# Mutating an antibody Fv against ArdR

The target was the antirestriction protein ArdR from Pseudomonadota.

Target sequence: MTQLIEALRATATRWRAGNQEHPGGVVLVWEGEVYGWKNELRDPESERPGTYAVDKAGVVFKAEGGDNYNGAKAWVAVDPDGR

Starting heavy (HC) and light (LC) variable domains, each numbered sequentially: VH: EVQLQQSGPELVQPGASVKISCKTSGYPFIILAIHWVKQSHGKSLEWIGGINPYSGKTSYKQSFKDKATLTVDKSSSTAYMELNSLTSEDSAVYYCATGTGSYWGQGTLVTVSA VL: DILLTQSPAILSVSPGERVSFSCRASQSVRKYLHWFQQRINGSPRLLIEYASVLHSGIPSRFSGSGSGTDFTLTINSVESEDIADYYCQQFLFYPRTFGSGTKLEIK

Computed backbone of the complex, before any changes:
């Protein structure tokens, strides 16, 4: 879990460095690659289950529930320390 | 720079197995899904399957489920595809690629001689 | 499986002409369609991601449009280096599928 979170944060940070016209919000990552950005964490149904979102503070969210066609049901925070 | 370096060409007899490697560099391997694609000579591309290197979870096109086996070795940042029970219909170029297809390996030619 | 029908199979055009490639999906794949170029003896090269987003490093003469079932790749002024096969790929449904391809020839 920690390796995954660290890699997602690093990937998002690299993207933000090259895309400074999109401050704040969340960076969207699918299968390890950035594909988009949103001004805030919203609309889980616009993304497929298993999509990650990384906010400016480095908090990682995962799109959960639903299916690929209908999109996800919710954004769920990924806790790096487990529980 | 992200690179996917595949193992070299294979000339094999029918019934044999082959294991193709795909070594990644320049990107965090642990999050980078790897997909495999077949291209027979002069034909379109056909998705074989993909693997999540963090979990090891795989997915396969049904026609390849008993033909191909996808694995990863995290310590070497390498993905593998093993093809078993080869026939002449398996002769093709095989590619590894990232999920978006931003990066592709150079391809591995597999030739199954009669 | 989602069938992607590319037409025509061969496009033959003169340098500088505008050319369009068609890809039709057997059911809606929303925006989840990529376009690839493959030159002779080369690996596929991503041109357009998510139907319409120009991939980094790809010349601006390439563009993509469409959503759902009908998609178009356009080269607004063809250059000799554009001689290649072009494929669409859907990645919403498993198995992921590619179209049969369109060959671009330069007169």
């Amino acid at each position: 879990m920690t390796q995954l979170i660290e890699a997602l944060r690093a990937t998002a940070t690299r993207w933000r460095a090259g895309n400074q016209e999109h401050p704040g919000g969340v960076v969207l990552v699918w299968e390890g690659e950035v594909y988009g950005w949103k001004n805030e964490l919203r609309d889980p149904e616009s993304e497929r289950p298993g999509t990650y979102a990384v906010d400016k503070a480095g908090v990682v969210f995962k799109a959960e529930g639903g299916d690929n066609y209908n999109g996800a049901k919710a954004w769920v925070a990924v806790d790096p320390d487990g529980r | 720079e992200v690179q996917l370096q595949q193992s070299g060409p294979e000339l094999v007899q029918p019934g044999a197995s082959v294991k193709i490697s795909c070594k990644t560099s320049g990107y965090p391997f642990i999050i980078l899904a790897i997909h495999w694609v077949k291209q027979s000579h002069g034909k379109s591309l056909e998705w074989i399957g993909g693997i999540n290197p963090y979990s090891g979870k795989t997915s396969y096109k049904q026609s390849f489920k008993d033909k191909a086996t996808l694995t990863v070795d995290k310590s070497s940042s390498t993905a593998y595809m093993e093809l078993n029970s080869l026939t002449s219909e398996d002769s093709a170029v095989y590619y590894c690629a990232t999920g978006t297809g931003s990066y592709w390996g150079q391809g591995t030619l597999v030739t199954v001689s009669a | 499986d989602i069938l992607l029908t590319q037409s025509p199979a061969i496009l033959s055009v003169s340098p500088g002409e505008r050319v369009s490639f068609s890809c039709r999906a057997s059911q809606s794949v929303r925006k989840y369609l990529h376009w690839f170029q493959q030159r002779i003896n080369g690996s596929p090269r991503l041109l357009i991601e998510y139907a319409s987003v120009l991939h980094s490093g790809i010349p601006s003469r390439f563009s993509g449009s469409g959503s759902g079932t009908d998609f178009t790749l356009t080269i607004n002024s063809v250059e000799s280096e554009d001689i290649a096969d072009y494929y669409c790929q859907q990645f919403l449904f498993y198995p992921r599928t590619f179209g049969s391809g369109t060959k671009l020839e330069i007169k």

None of these binders was made or tested, so every structure and binding effect is a prediction.

## HC I30→V + LC L92→G + LC Y94→S

HC I30 grazed the target's helical Q3 and A7, and LC Y94 grazed its E31 and N68. LC L92, in CDR-L3, packed against target R48, N68 and Y69 and hydrogen-bonded to N68 through its backbone.

The predicted binding call was a large loss against the parent sequence, here the starting design. No reliable pose emerged. Glycine would remove the leucine's packing, although all three side chains shrank and any could have contributed.

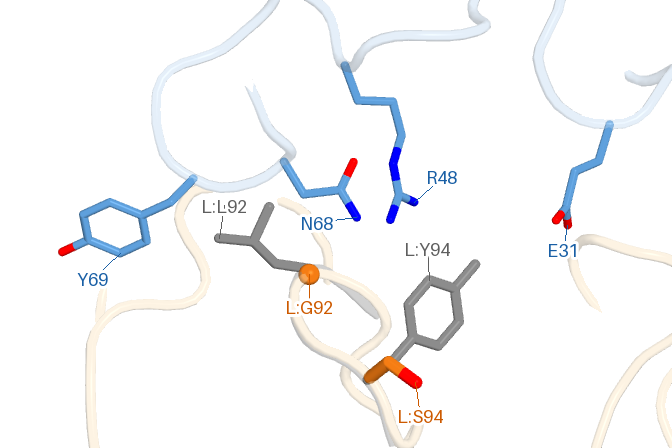
LC L92→G and LC Y94→S near target E31, R48, N68 and Y69, with old side chains gray, new ones orange and target residues blue. Here and below, any dashes link polar atoms that lie close in one sampled model; the text counts only contacts that most of the models share.

## HC H35→F

HC H35, in CDR-H1, hydrogen-bonded to E31 in a target loop.

Introducing phenylalanine brought a decline in predicted binding. F35 made no lasting target contact, though HC Y27 gained packing on target E33. A ring without a hydrogen-bond donor probably left the glutamate less well satisfied.

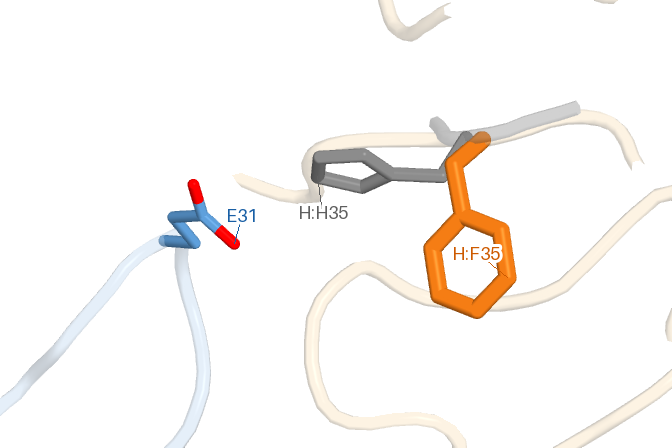
HC H35→F beside target E31.

## HC Y27→R + HC G99→D + LC Y94→F

HC Y27 lay against target G32 and hydrogen-bonded to its backbone. HC G99, in CDR-H3, brushed target E31 and E33, while LC Y94 brushed E31 and N68.

These mutations greatly destabilized the modelled complex, leaving its geometry uncertain. Aspartate beside two glutamates may have been repelled, but its effect was not isolated.

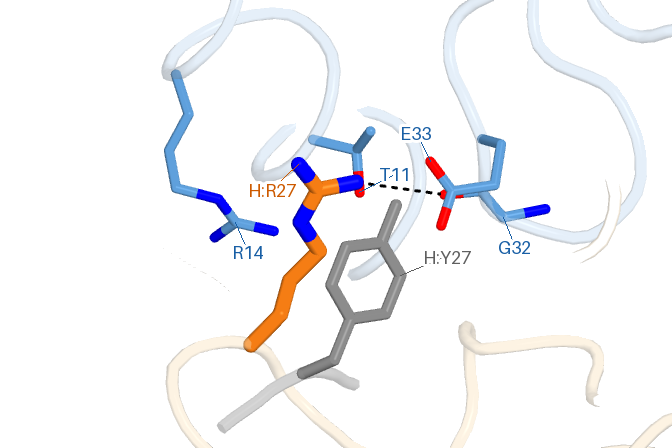
HC Y27→R with target T11, R14, G32 and E33.

## LC L92→K

LC L92 rested against the target's loop residues R48, N68 and Y69, with a backbone hydrogen bond to N68.

Upon this mutation, the complex was predicted to form far less readily. K92 kept the backbone bond and Y69 contact but stopped packing on R48 and N68. LC R30 also lost Y69, and LC F91 lost its R48 packing, while HC I30 gained contact with target Q3. A positive charge near R48 plausibly unsettled the whole patch.

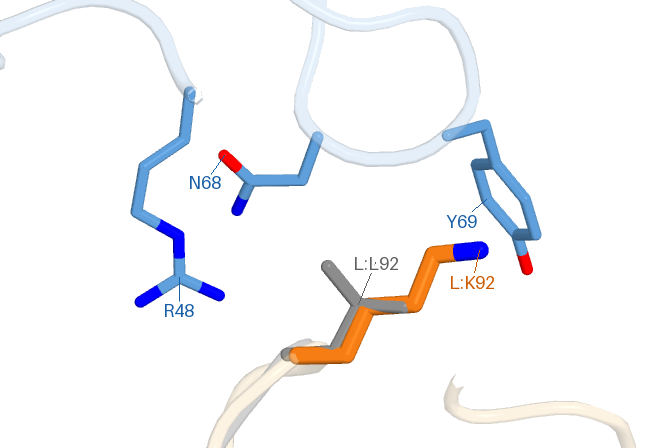
LC L92→K among target R48, N68 and Y69.

## HC I31→D + HC H35→Y + LC Y94→N

HC I31, in CDR-H1, nestled against target L4, A7, L8 and G32, sharing a backbone hydrogen bond with G32. HC H35 bonded to target E31, which LC Y94 only skimmed.

Versus the parent sequence, this mutant was expected to bind far more weakly, and it could not be placed with confidence. Burying aspartate against a nonpolar helix face is costly, though the other mutations may have shared the blame.

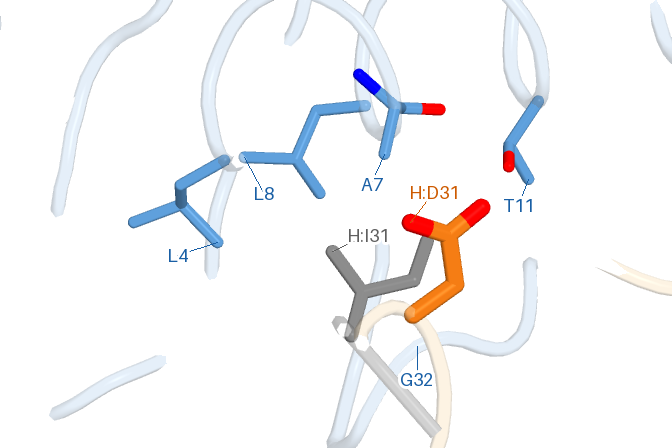
HC I31→D, overlaid on the parent's pose, with target L4, A7, L8, T11 and G32.

## LC Y32→I

LC Y32, in CDR-L1, packed against target R48.

Predicted binding was sharply diminished by the mutation. I32 still touched R48, and HC I30 picked up target Q3, but LC R30 and LC L92 both lost target Y69. The flat aromatic ring may have suited arginine better and helped position the neighboring loops.

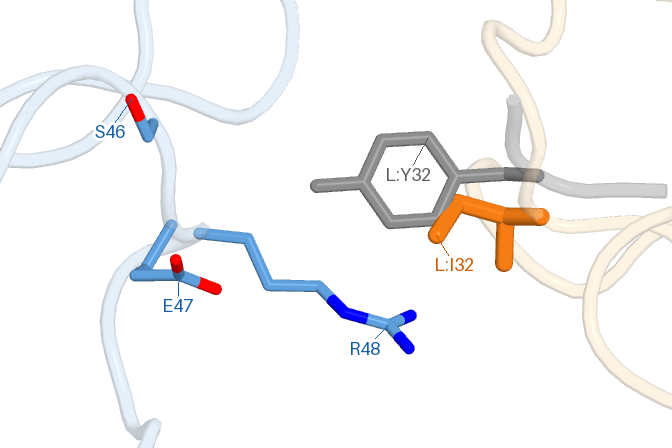
LC Y32→I near target S46, E47 and R48.

## LC R30→S

LC R30, also in CDR-L1, lay along target Y69 and hydrogen-bonded to its backbone.

The computed call for serine was a large loss of binding, with no trustworthy pose. Serine was probably too short to supply either the packing or the hydrogen bond.

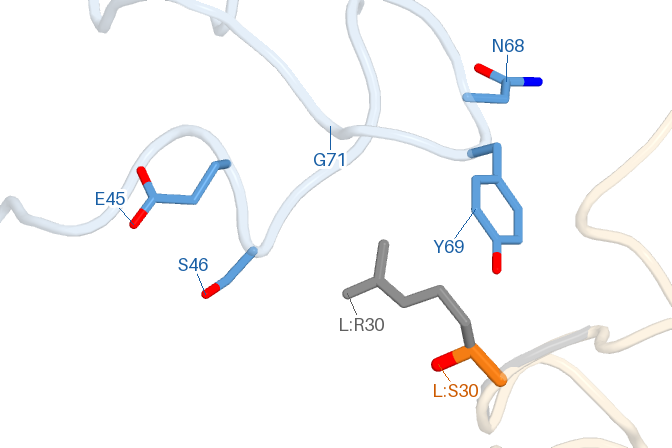
LC R30→S, overlaid on the parent's pose, with target E45, S46, N68, Y69 and G71.

## HC A33→V

HC A33, in CDR-H1, touched target E31, and their backbones shared a hydrogen bond.

Introducing valine gave an improvement in predicted binding, and this mutant became the parent sequence. V33 made the same contacts, so these alone did not explain the gain. A β-branched side chain may have filled the space better or steadied the backbone.

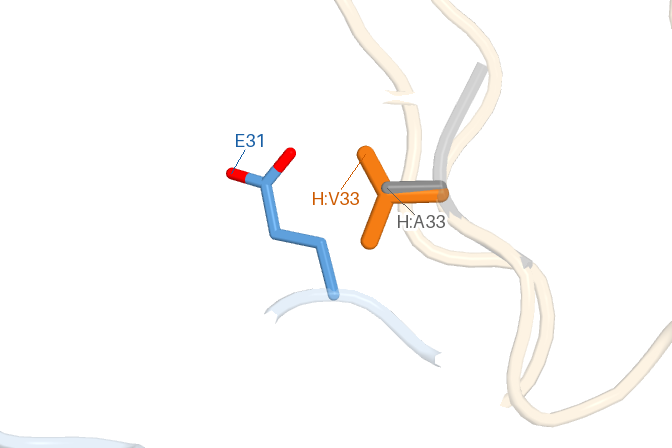
HC A33→V beside target E31.

## HC I31→Q + HC Y54→F + HC G99→N

In the new parent, HC I31 still met target L4, A7, L8 and G32. HC Y54, in CDR-H2, packed on target L4, and the HC G99 backbone hydrogen-bonded to target E33.

The outcome was a strongly destabilized complex in the prediction, without a dependable pose. Glutamine may have been too polar for the helix face, or asparagine too bulky for the glycine's place; the causes could not be separated.

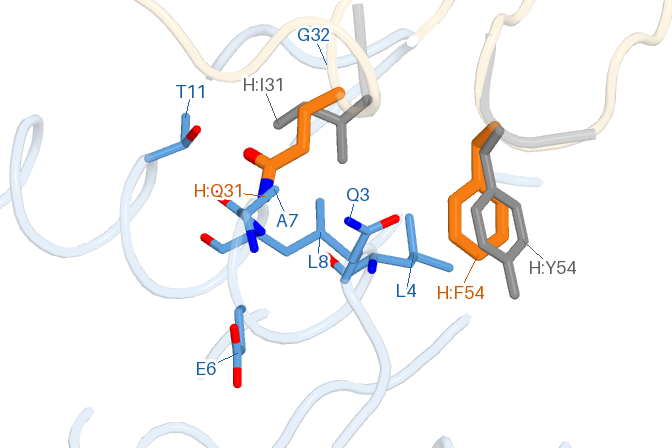
HC I31→Q and HC Y54→F, overlaid on the parent's pose, with target Q3, L4, E6, A7, L8, T11 and G32.

## HC P28→R + LC L92→T + LC Y94→F

HC P28 sat against target A7, and LC L92 against target R48, N68 and Y69. In this parent, LC Y94 hydrogen-bonded to target E31.

Upon these mutations, the complex was expected to form much less readily, and no convincing arrangement was found. Phenylalanine lacks the tyrosine hydroxyl, threonine offers less nonpolar surface than leucine, and arginine gives up proline's rigidity. Any of these could have mattered.

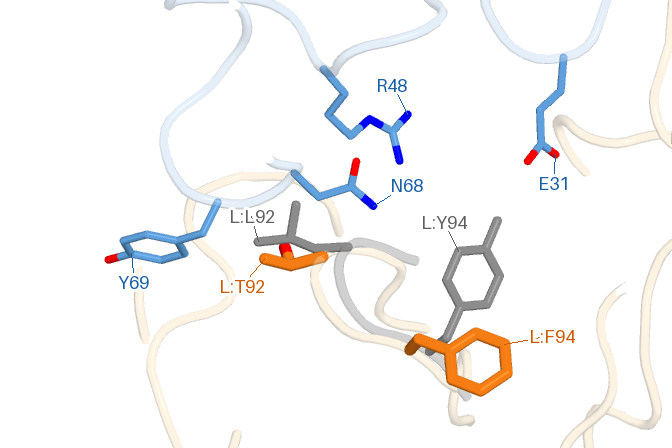
LC L92→T and LC Y94→F, overlaid on the parent's pose, with target E31, R48, N68 and Y69.

## HC Y54→D

HC Y54 covered L4, near the target's N-terminus.

Against the parent sequence, the aspartate mutant was predicted to bind more weakly. D54 still reached L4, but HC T98 lost its packing on target E33 and HC G99 its bond to that residue. A small charged group was probably a poorer partner for leucine than an aromatic ring.

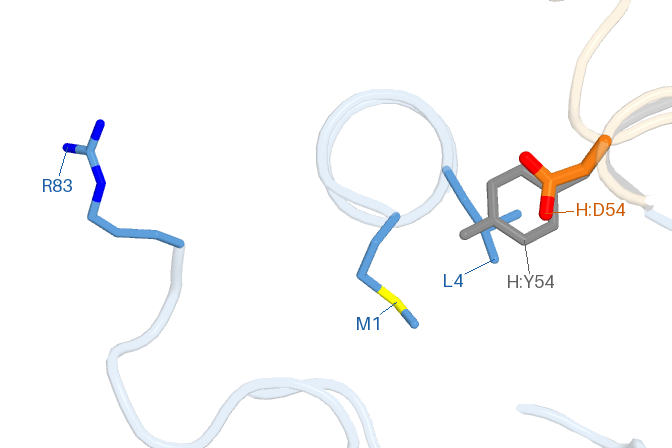
HC Y54→D with target M1, L4 and R83.

## LC R30→K + LC K31→N + LC F91→D

LC R30 held target Y69 through packing and a bond to its backbone, while LC K31 just reached target S46. LC F91, in CDR-L3, packed on target R48 and hydrogen-bonded to it through its own backbone.

Modelled binding was enhanced by these mutations, and all three entered the parent sequence. K30 preserved the Y69 contacts, N31 had no consistent partner, and D91 kept the backbone bond while forming a salt bridge with R48. HC L32 shifted from target E33 to G32, and E33 also lost HC T98 packing and a bond from the HC T100 backbone. The salt bridge was a plausible source of the gain, but D91 was never tried alone.

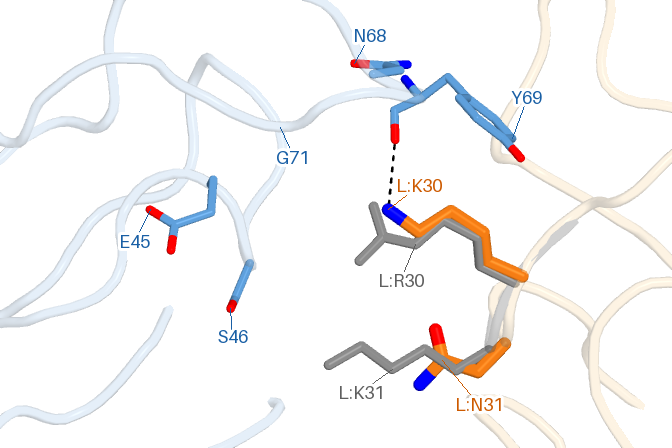
LC R30→K and LC K31→N near target E45, S46, N68, Y69 and G71.

## HC I31→M + HC T98→K + HC S102→P

HC I31 now packed on target A7, L8 and G32, retaining its backbone bond to G32. HC T98 and S102, in CDR-H3, hydrogen-bonded to E33 on a target strand.

The binding call was a large predicted loss. M31 extended to target T11, K98 salt-bridged E33 and bonded to the G32 backbone, and LC Y50 gained a bond to target R48. However, P102 merely packed on E33, HC L32 left G32, and the backbone bonds from HC positions 31 and 33 to G32 and E31 disappeared. The new contacts apparently could not make up for that disrupted pairing.

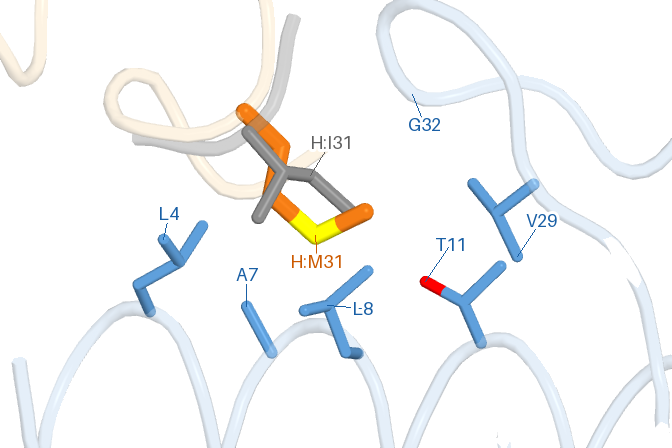
HC I31→M with target L4, A7, L8, T11, V29 and G32.

## HC I31→Y + LC Y50→P + LC Y94→K

HC I31 sat between the target's helix and G32. LC Y50, in CDR-L2, packed on the target's strand residue Y35, and LC Y94 bonded to target E31.

Introducing this combination produced a steep decline in computed binding and no credible pose. Tyrosine might have crowded the isoleucine's niche, or proline distorted CDR-L2, but neither was examined separately.

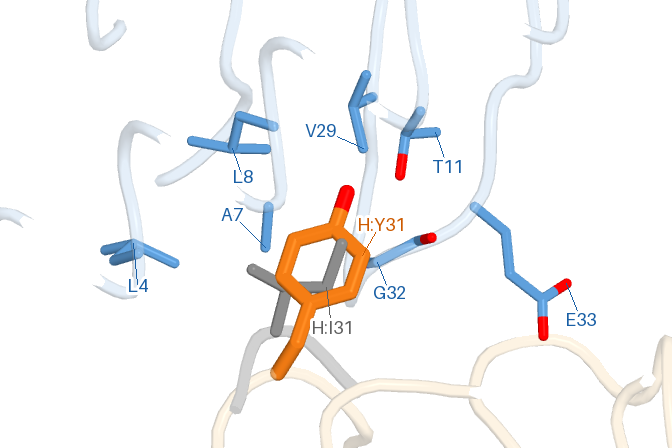
HC I31→Y with target L4, A7, L8, T11, V29, G32 and E33.

## HC V33→T

HC V33 packed on target E31 and paired with its backbone.

Threonine left the complex's predicted stability about unchanged, so the parent kept valine. T33 retained the same contacts. Since both residues are β-branched and similar in size, shape seemed to matter more here than polarity.

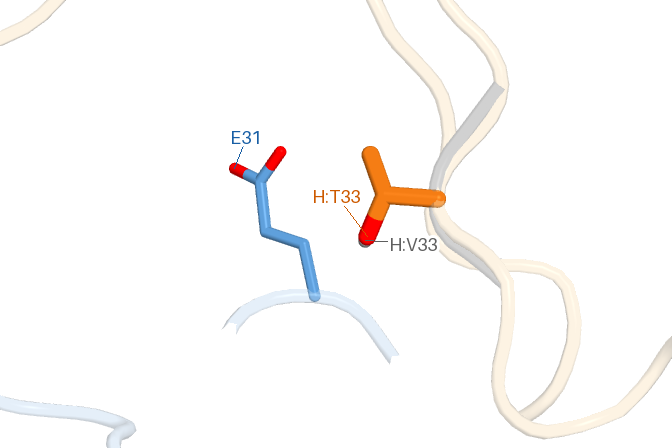
HC V33→T beside target E31.

## HC I30→L + HC S102→T + LC Y50→G

HC I30 leaned on target Q3, HC S102 bonded to target E33, and LC Y50 lay against target Y35.

Upon these mutations, the modelled complex formed far less readily. L30 kept Q3, while T102 kept the bond and, like HC L32, added packing on E33. G50 had no stable contact, and HC Y54 lost its packing on target M1. Removing the aromatic partner of Y35 was the likeliest cause, though it was not isolated.

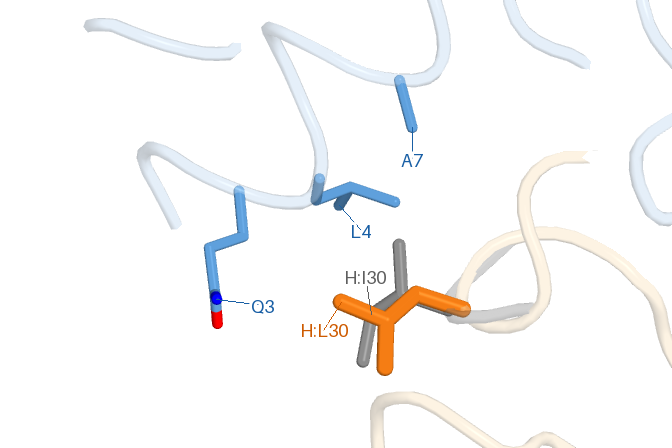
HC I30→L near target Q3, L4 and A7.

## HC I31→A + LC S28→D + LC F93→R

HC I31 packed on target A7, L8 and G32. LC S28 only grazed target Y69, whereas LC F93 packed against it.

Compared with the parent sequence, this mutant was predicted to bind more weakly. A31 kept L8 and the G32 backbone bond but lost its other packing. D28 gained a hydrogen bond and packing with Y69, while R93 scarcely reached it. The lost nonpolar contact probably outweighed the additions.

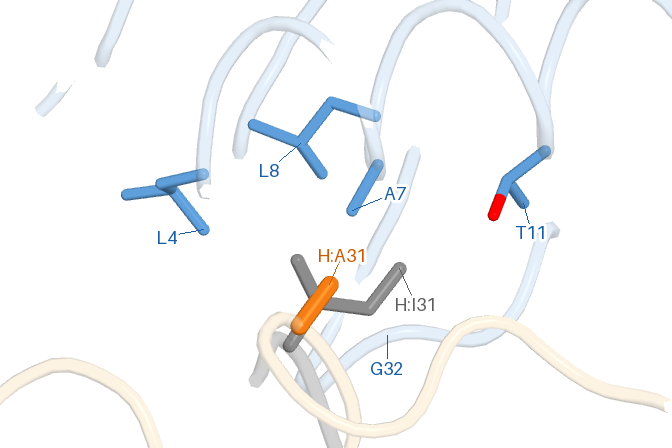
HC I31→A with target L4, A7, L8, T11 and G32.

## The resulting design

The best design carried HC A33→V + LC R30→K + LC K31→N + LC F91→D. It was predicted to bind far better than the starting Fv, with a confidently modelled interface.

Final sequences: VH: EVQLQQSGPELVQPGASVKISCKTSGYPFIILVIHWVKQSHGKSLEWIGGINPYSGKTSYKQSFKDKATLTVDKSSSTAYMELNSLTSEDSAVYYCATGTGSYWGQGTLVTVSA VL: DILLTQSPAILSVSPGERVSFSCRASQSVKNYLHWFQQRINGSPRLLIEYASVLHSGIPSRFSGSGSGTDFTLTINSVESEDIADYYCQQDLFYPRTFGSGTKLEIK

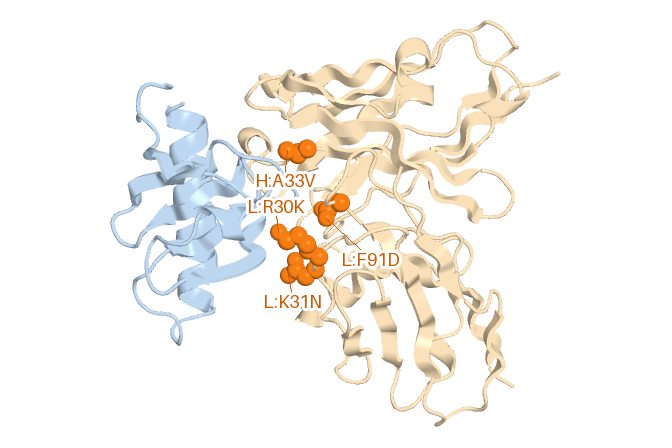
The whole final complex, with the target pale blue, the binder pale orange and side chains differing from the start as orange spheres.

## What ArdR wants from a binder

Around target E31, G32 and E33, the predictions favored backbone pairing through HC positions 31 and 33, with β-branched valine or threonine at 33. HC H35, LC Y94 and LC R96 supplied polar partners for E31, HC Y27 for the G32 backbone, and HC T98 and S102 for E33. Along the target's helix, they favored nonpolar packing from HC P28, I30, I31 and Y54. Every mutant replacing HC I31 or LC Y94 fared worse, although each carried other mutations too.

For target R48, N68 and Y69, the favored LC arrangement was a long basic residue at 30, tyrosine at 32, leucine at 92 and phenylalanine at 93. Aspartate at 91 suited R48, at least alongside K30 and N31, and LC Y50 covered target Y35.

The predictions argued most directly against phenylalanine at HC 35, aspartate at HC 54, serine at LC 30, isoleucine at LC 32 and lysine at LC 92. They also cautioned against gaining a salt bridge or hydrogen bond at the expense of existing backbone pairing or nonpolar packing.